The starting design is a nanobody that rests its CDR2 and CDR3 loops against a largely helical patch of a Roadblock/LAMTOR2 domain-containing protein from Nitrosarchaeum sp.

Target: MISYDEICEVLLRVDPSIRYVGILDGEKITFRKRTGLYSLLNTSENVKSATHALMRWQSRRVFAAKFGMPLYAMAEYKLIKRVTMQLKGNVILLVSMDKDAPHDKIIKKLLKIKEKLSTDT

Starting nanobody: QVQLVESGGGPVEAGGSLRLSCAASGRTSDIGAMAWFRQAPGKEREFLSVLLPEFDLISIADSVKGRFTMSRDPAKITVYLQMNGLKPEDTAVYYCAAVNNNPFRGIFNPSKYDDWGQGTQVTVSS

Predicted complex (target, then binder):
């Protein structure tokens, strides 16, 4: 199985507009950020942000019996865009990107890679 | 199995450019990743770049980003490494490698690649 560090490295390269890729597993966050990028959040803020993303994800699963499992969630801020996906169980992938990023194209690639990560074959 | 043949190496002056090619043959439809590595004398193999064809994704090592570019033939049977601004530190044997099926087994780790070319020598003089 590919490590969380390698997942973050791969996903960071999906598009040049990606700013940050993080994986929250329990209380541990593994991450990579675009080289030379000014960080908008410090370390404790990043953990808090990822924890809140997990809580929101679990809230979205409430209607899974009716809507199916959620595929992704996106928040668009004035300065950035952020995408949340479940990798497995309560492990959350968080991707932030530039405000003008081609998020539809990026999300499509992220979902395709996620499916391959889940497959043992 | 996939057979890989590198070409395009040779001597070059510092600041110069070279374009390496890797021609793949055999069971190429199953390739999950194709990568460039290099090995300088006395050093471990170093990851340079990787193509994941299924995702149309190329990743380049930070150490050579801006100088090296990976690309592929539209037919997807040949990959290239364009090397610009070459330095004496780039002197090494350059290898093409491939892994079949699911590439997410450690794509930056040379030990996870199944098929290797013979390598092509790049020698950068000062």
């Amino acid at each position: 199985m590919i490590s969380y560090d390698e997942i973050c490295e791969v996903l960071l390269r999906v598009d040049p507009s990606i700013r940050y890729v993080g994986i929250l597993d329990g209380e541990k966050i593994t991450f990579r950020k675009r080289t030379g990028l000014y960080s908008l959040l410090n370390t404790s803020e990043n953990v808090k942000s990822a924890t809140h993303a997990l809580m929101r994800w679990q809230s979205r699963r409430v209607f899974a019996a009716k809507f199916g499992m959620p595929l992704y969630a996106m928040a668009e801020y004035k300065l950035i865009k952020r995408v949340t996906m479940q990798l497995k169980g309560n492990v959350i992938l968080l991707v932030s990107m530039d405000k003008d990023a081609p998020h539809d194209k990026i999300i499509k690639k992220l979902l395709k890679i996620k499916e391959k990560l889940s497959t043992d074959t | 199995q996939v057979q890989l043949v590198e070409s395009g190496g040779g001597p070059v002056e510092a600041g110069g450019s070279l374009r390496l090619s890797c021609a793949a043959s055999g069971r190429t439809s199953d390739i999950g990743a194709m990568a460039w590595f290099r090995q300088a004398p006395g050093k471990e193999r170093e990851f340079l770049s990787v193509l994941l064809p299924e995702f149309d994704l190329i990743s380049i090592a930070d150490s050579v980003k801006g100088r090296f570019t990976m690309s592929r033939d539209p037919a997807k049977i040949t990959v290239y490494l364009q090397m610009n601004g070459l330095k004496p530190e780039d002197t090494a044997v350059y290898y093409c490698a491939a892994v079949n099926n699911n590439p997410f087994r450690g794509i930056f780790n040379p030990s996870k690649y199944d098929d290797w070319g013979q390598g092509t020598q790049v020698t950068v003089s000062s």

Numbering runs sequentially along each chain, not by an antibody scheme. In CDR2, E54 forms a salt bridge with target K116, while F55 and L57 cover nearby side chains. In CDR3, F104 lies among target I2, I113, K116 and L117. All structures and binding effects here come from computation, not experiment. Edited residues always belong to the binder, and the residues they contact belong to the target.

Problem. I107 in CDR3 rests on target V10. What does I107L do?

Solution. Predicted affinity is higher, and this becomes the current lead. L107 makes a backbone hydrogen bond with E6, and binder F55 gains one with K109. Leucine's different branching may let the loop settle differently.

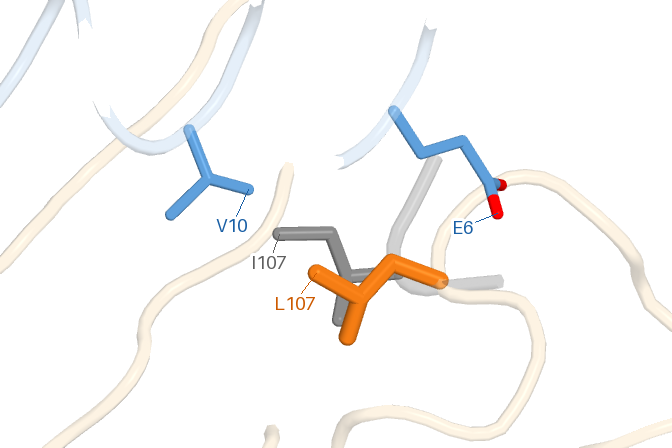
I107L beside target E6 and V10, with the old side chain gray, the new one orange and target residues blue. The close-ups each come from a single predicted structure, whose polar contacts are dashed; the text counts only contacts that most of the models share.

Problem. G32 (CDR1), P53 (CDR2) and N100 (CDR3) make no lasting contact, while F108 (CDR3) lies against E6 and E9, with a backbone hydrogen bond to E6. How does G32P+P53F+N100D+F108Y fare?

Solution. It has lower predicted affinity and is dropped. Y108 keeps the packing, but positions 107 and 108 both lose their bonds to E6. The other edits may reshape the loops, though none can be singled out.

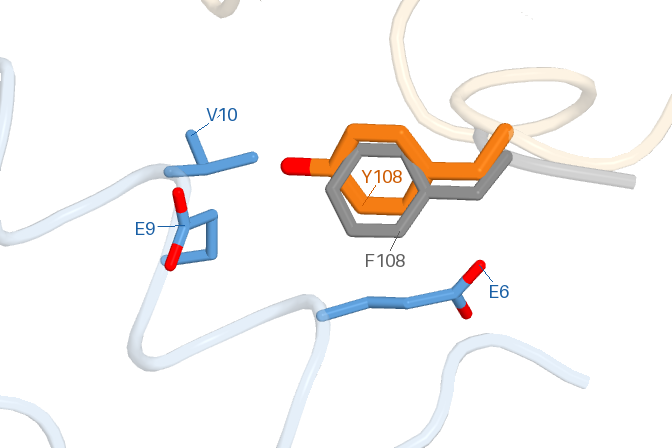
F108Y with target E6, E9 and V10.

Problem. F55 covers target K112, I113 and K116. In CDR3, N102 hydrogen-bonds to K116 and T119, F104 sits in its patch, and R105 grazes I2 and D120. What follows from F55S+N102H+F104R+R105K?

Solution. Predicted affinity is far lower, with no reliable pose. Swapping both phenylalanines for polar residues probably sacrifices hydrophobic burial, but the causes are entangled.

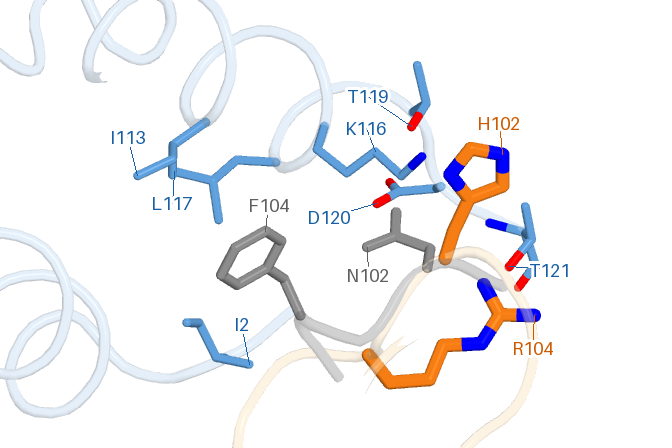
F104R and N102H overlaid on the lead's pose, near target I2, I113, K116, L117 and T119.

Problem. I58 in CDR2 only brushes R13, and F108 lies on E6 and E9. What about I58L+F108D?

Solution. This pair gives much lower predicted affinity and no dependable placement. An aspartate facing glutamates should be repelled, although I58L may contribute.

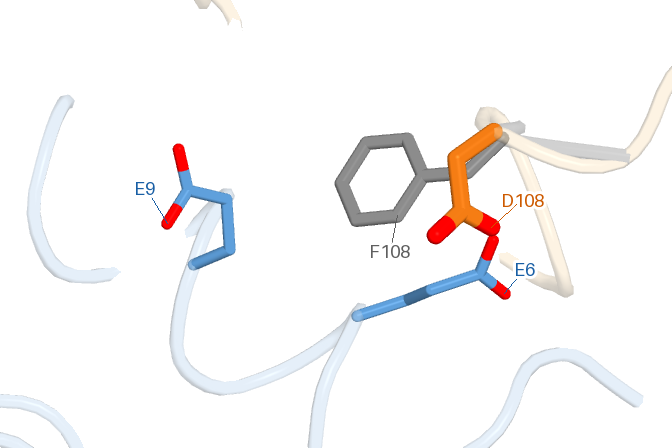
F108D overlaid on the lead's pose, with target E6 and E9.

Problem. F104 contacts I2, I113, K116 and L117. What is the effect of F104M alone?

Solution. Predicted affinity is far lower, and the complex becomes uncertain. Methionine is hydrophobic too, so the patch seems to need the ring's broad, rigid shape.

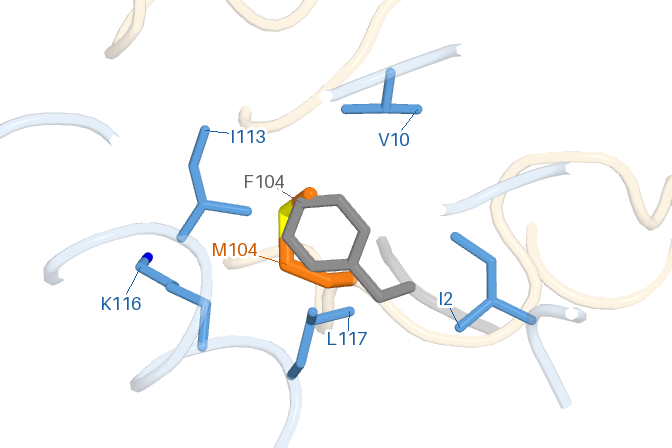
F104M among target I2, V10, I113, K116 and L117.

Problem. I58 brushes R13, and G106 in CDR3 skims I2 and E6. Where does I58D+G106L lead?

Solution. It leads to far lower predicted affinity, without a credible pose. Leucine may crowd the loop, or aspartate may unsettle CDR2; such faint contacts cannot say which.

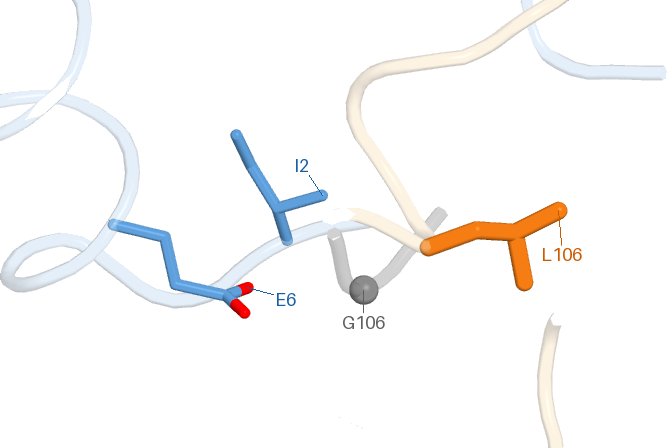
G106L overlaid on the lead's pose, near target I2 and E6.

Problem. The next round also concerns G106, at the edge of I2 and E6. How does G106A compare?

Solution. Predicted affinity is higher, so the edit is kept. A106 itself only grazes E6, but binder L107 now lies against E6 and I7, and F108 reaches V10. F104 loses I2, and L107 its hydrogen bond. A methyl group may steady the loop without crowding it.

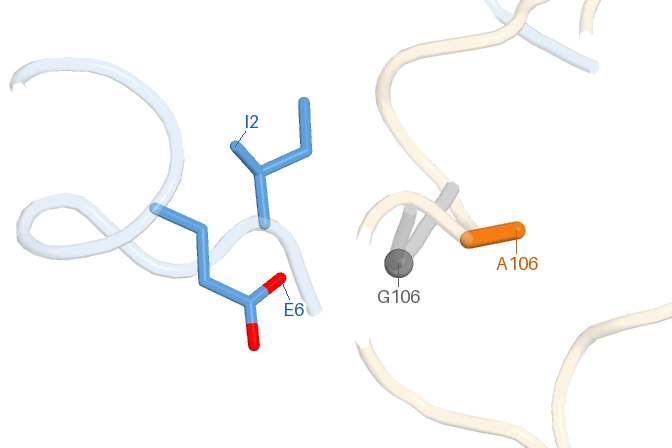
G106A near target I2 and E6.

Problem. In CDR3, N101 just reaches K116, and R105 now has no consistent partner. What does N101Y+R105H bring?

Solution. It brings higher predicted affinity and becomes the current lead. H105 settles against I2, while Y101 stays peripheral. That points toward the histidine ring, though neither edit is tested alone.

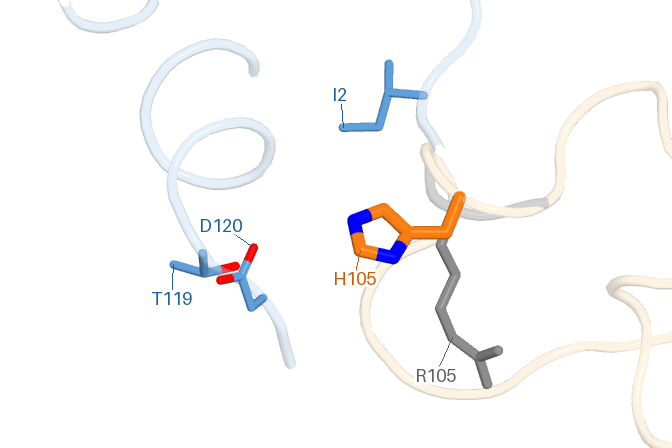
R105H with target I2, T119 and D120.

Problem. N102 hydrogen-bonds to the backbone of K116. What happens with N102H by itself?

Solution. The pose becomes unreliable and predicted affinity is far lower. Histidine can also hydrogen-bond, but its ring probably cannot match the compact amide's geometry.

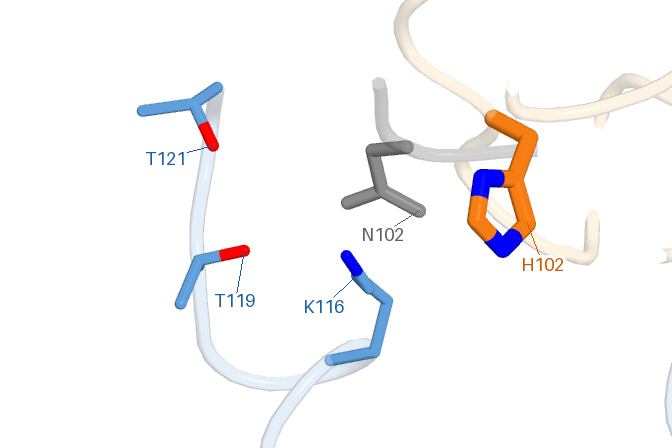
N102H overlaid on the lead's pose, near target K116, T119 and T121.

Problem. L57 covers V10, R13 and V14. N102 and its CDR3 neighbour P103 engage K116, and F108 spans E6, E9 and V10. How does L57F+N102R+P103G+F108L do?

Solution. Predicted affinity ends up much lower, with no convincing complex. Given the previous round, losing N102 could suffice, and exchanging proline for glycine may also loosen the loop.

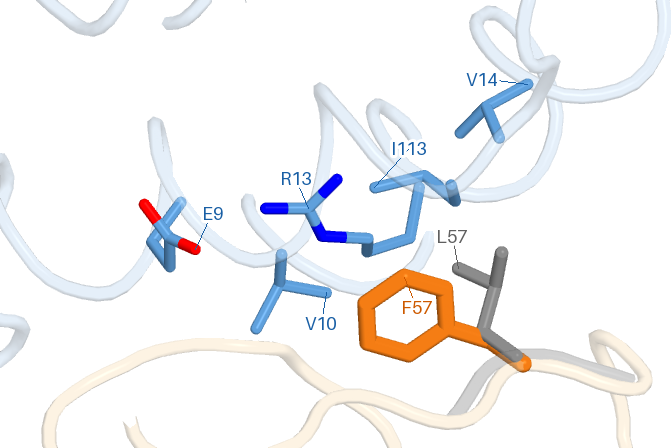
L57F overlaid on the lead's pose, among target E9, V10, R13, V14 and I113.

Problem. I58 remains at the fringe of R13, while L107 touches E6, I7 and V10. What comes of I58V+L107Y?

Solution. Far lower affinity is predicted, and no pose is trustworthy. Tyrosine may be too bulky here. However, every variant so far that alters I58 has fared this way, so that residue may support the fold.

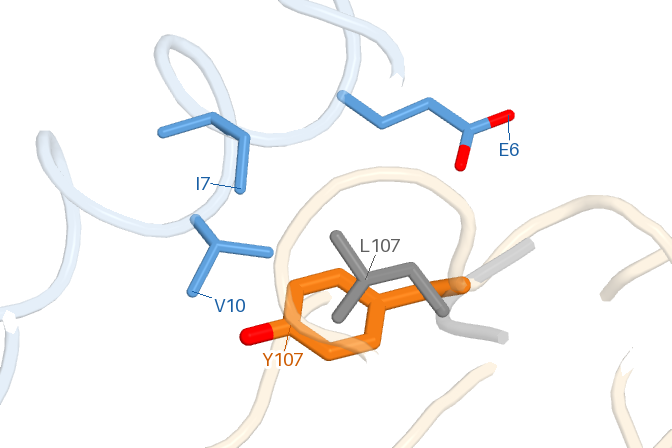
L107Y overlaid on the lead's pose, with target E6, I7 and V10.

Problem. F55 lies on target K112, I113 and K116 and has a backbone bond to K109, while L57 covers V10, R13 and V14. What does F55Y+L57A do?

Solution. Again predicted affinity is far lower and the placement doubtful. Alanine gives up hydrophobic surface, and tyrosine may bury a hydroxyl; either could be responsible.

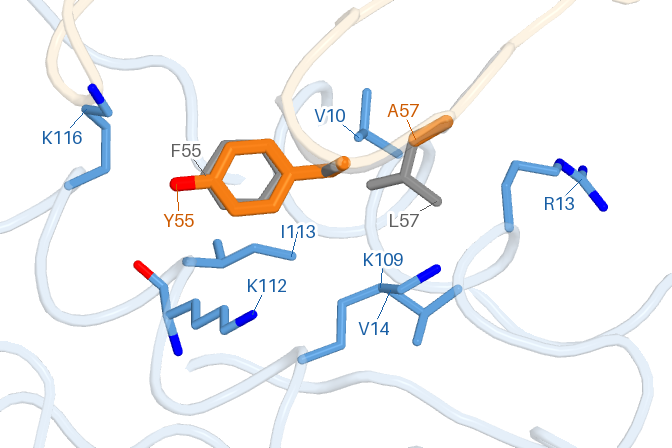
F55Y and L57A overlaid on the lead's pose, near target V10, R13, V14, K112, I113 and K116.

Problem. L57 covers that same patch, and S59 in CDR2 skims E9, V10 and R13. Y101 grazes K116, and the binder's own K112, in CDR3, grazes M1. What results from L57W+S59R+Y101N+K112R?

Solution. Predicted affinity is higher, and all four edits carry forward. The pose shifts. W57 spreads across E6, E9, V10 and R13 and hydrogen-bonds to E9. R59 forms a salt bridge with E6, as binder R112 does with D120, while N101 stays marginal. F55 leaves target K109, K112 and K116 for V10, R13 and V14. A broad ring and complementary charges plausibly suit this acidic, partly hydrophobic surface, but the credit cannot be divided.

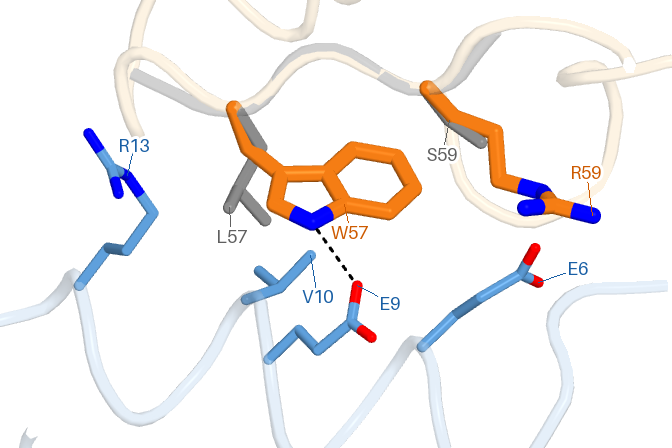
L57W and S59R with target E6, E9, V10 and R13, the old binder overlaid on the new pose.

Problem. In the shifted pose, L107 rests on I2. What does L107G change?

Solution. Predicted affinity is lower, so leucine stays. G107 only brushes M1, and binder H105 loses its hold on M1 and T119, although W57 picks up I2. The side chain probably both covers I2 and braces the loop.

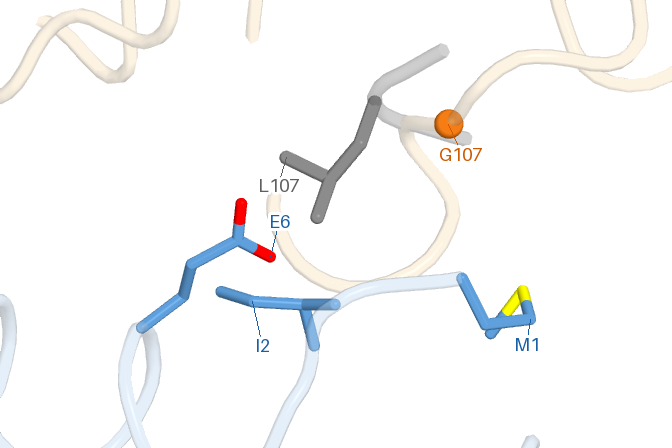
L107G near target M1, I2 and E6.

Problem. L107 touches I2, and F108 lies on E6. How does L107I+F108Y compare?

Solution. Higher predicted affinity makes this the current lead. I107 keeps the I2 contact and Y108 adds a hydrogen bond to E6, while F104 loses V10. The hydroxyl is a plausible cause, though not isolated. F108Y belonged to a losing set earlier, and isoleucine once trailed leucine, so pose and accompanying edits seem to matter.

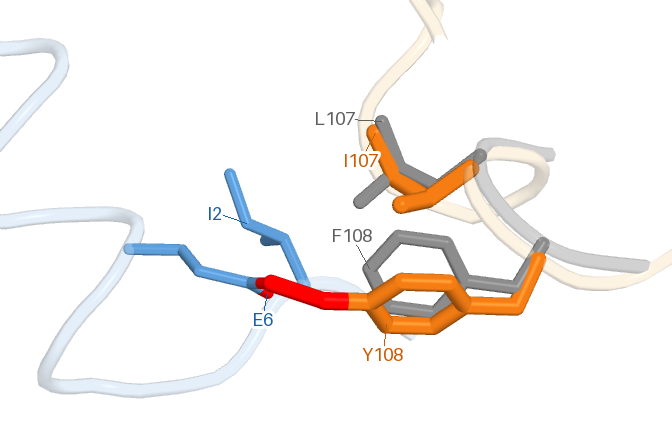
L107I and F108Y with target I2 and E6.

That last design is the best overall, with a confidently modelled interface and far higher predicted affinity than the start. It carries L57W+S59R+R105H+G106A+F108Y+K112R, positions 101 and 107 having reverted.

Final nanobody: QVQLVESGGGPVEAGGSLRLSCAASGRTSDIGAMAWFRQAPGKEREFLSVLLPEFDWIRIADSVKGRFTMSRDPAKITVYLQMNGLKPEDTAVYYCAAVNNNPFHAIYNPSRYDDWGQGTQVTVSS

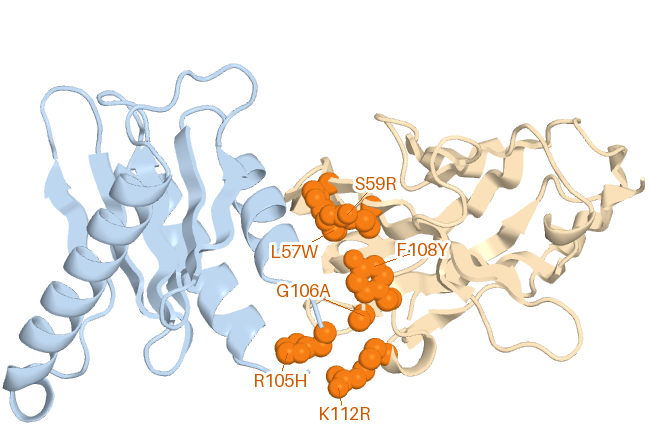
The final complex, with the target pale blue, the binder pale orange and side chains that differ from the start as orange spheres.

For this target, the predictions favor aromatic rings over its hydrophobic patches: binder F104 against target I2, I113, K116 and L117, F55 against V10, V14 and I113, and W57 across the helix from E6 to R13. They favor a compact amide at binder 102 for the target backbone around K116 and T119, histidine at 105 beside M1 and T119, alanine at 106, and a branched aliphatic residue at 107 over I2.

Around this core, the models favor matched polar partners: binder R59 and Y108 for target E6, R112 for D120, E54 for K116 and D56 for R13. The clearest things to avoid, each tested alone, are methionine at 104, histidine at 102 and glycine at 107. Acid at 108, bulk at 106 or 107, replacing F55, shrinking 57 and altering I58 also look unfavorable, but only on evidence from combined edits.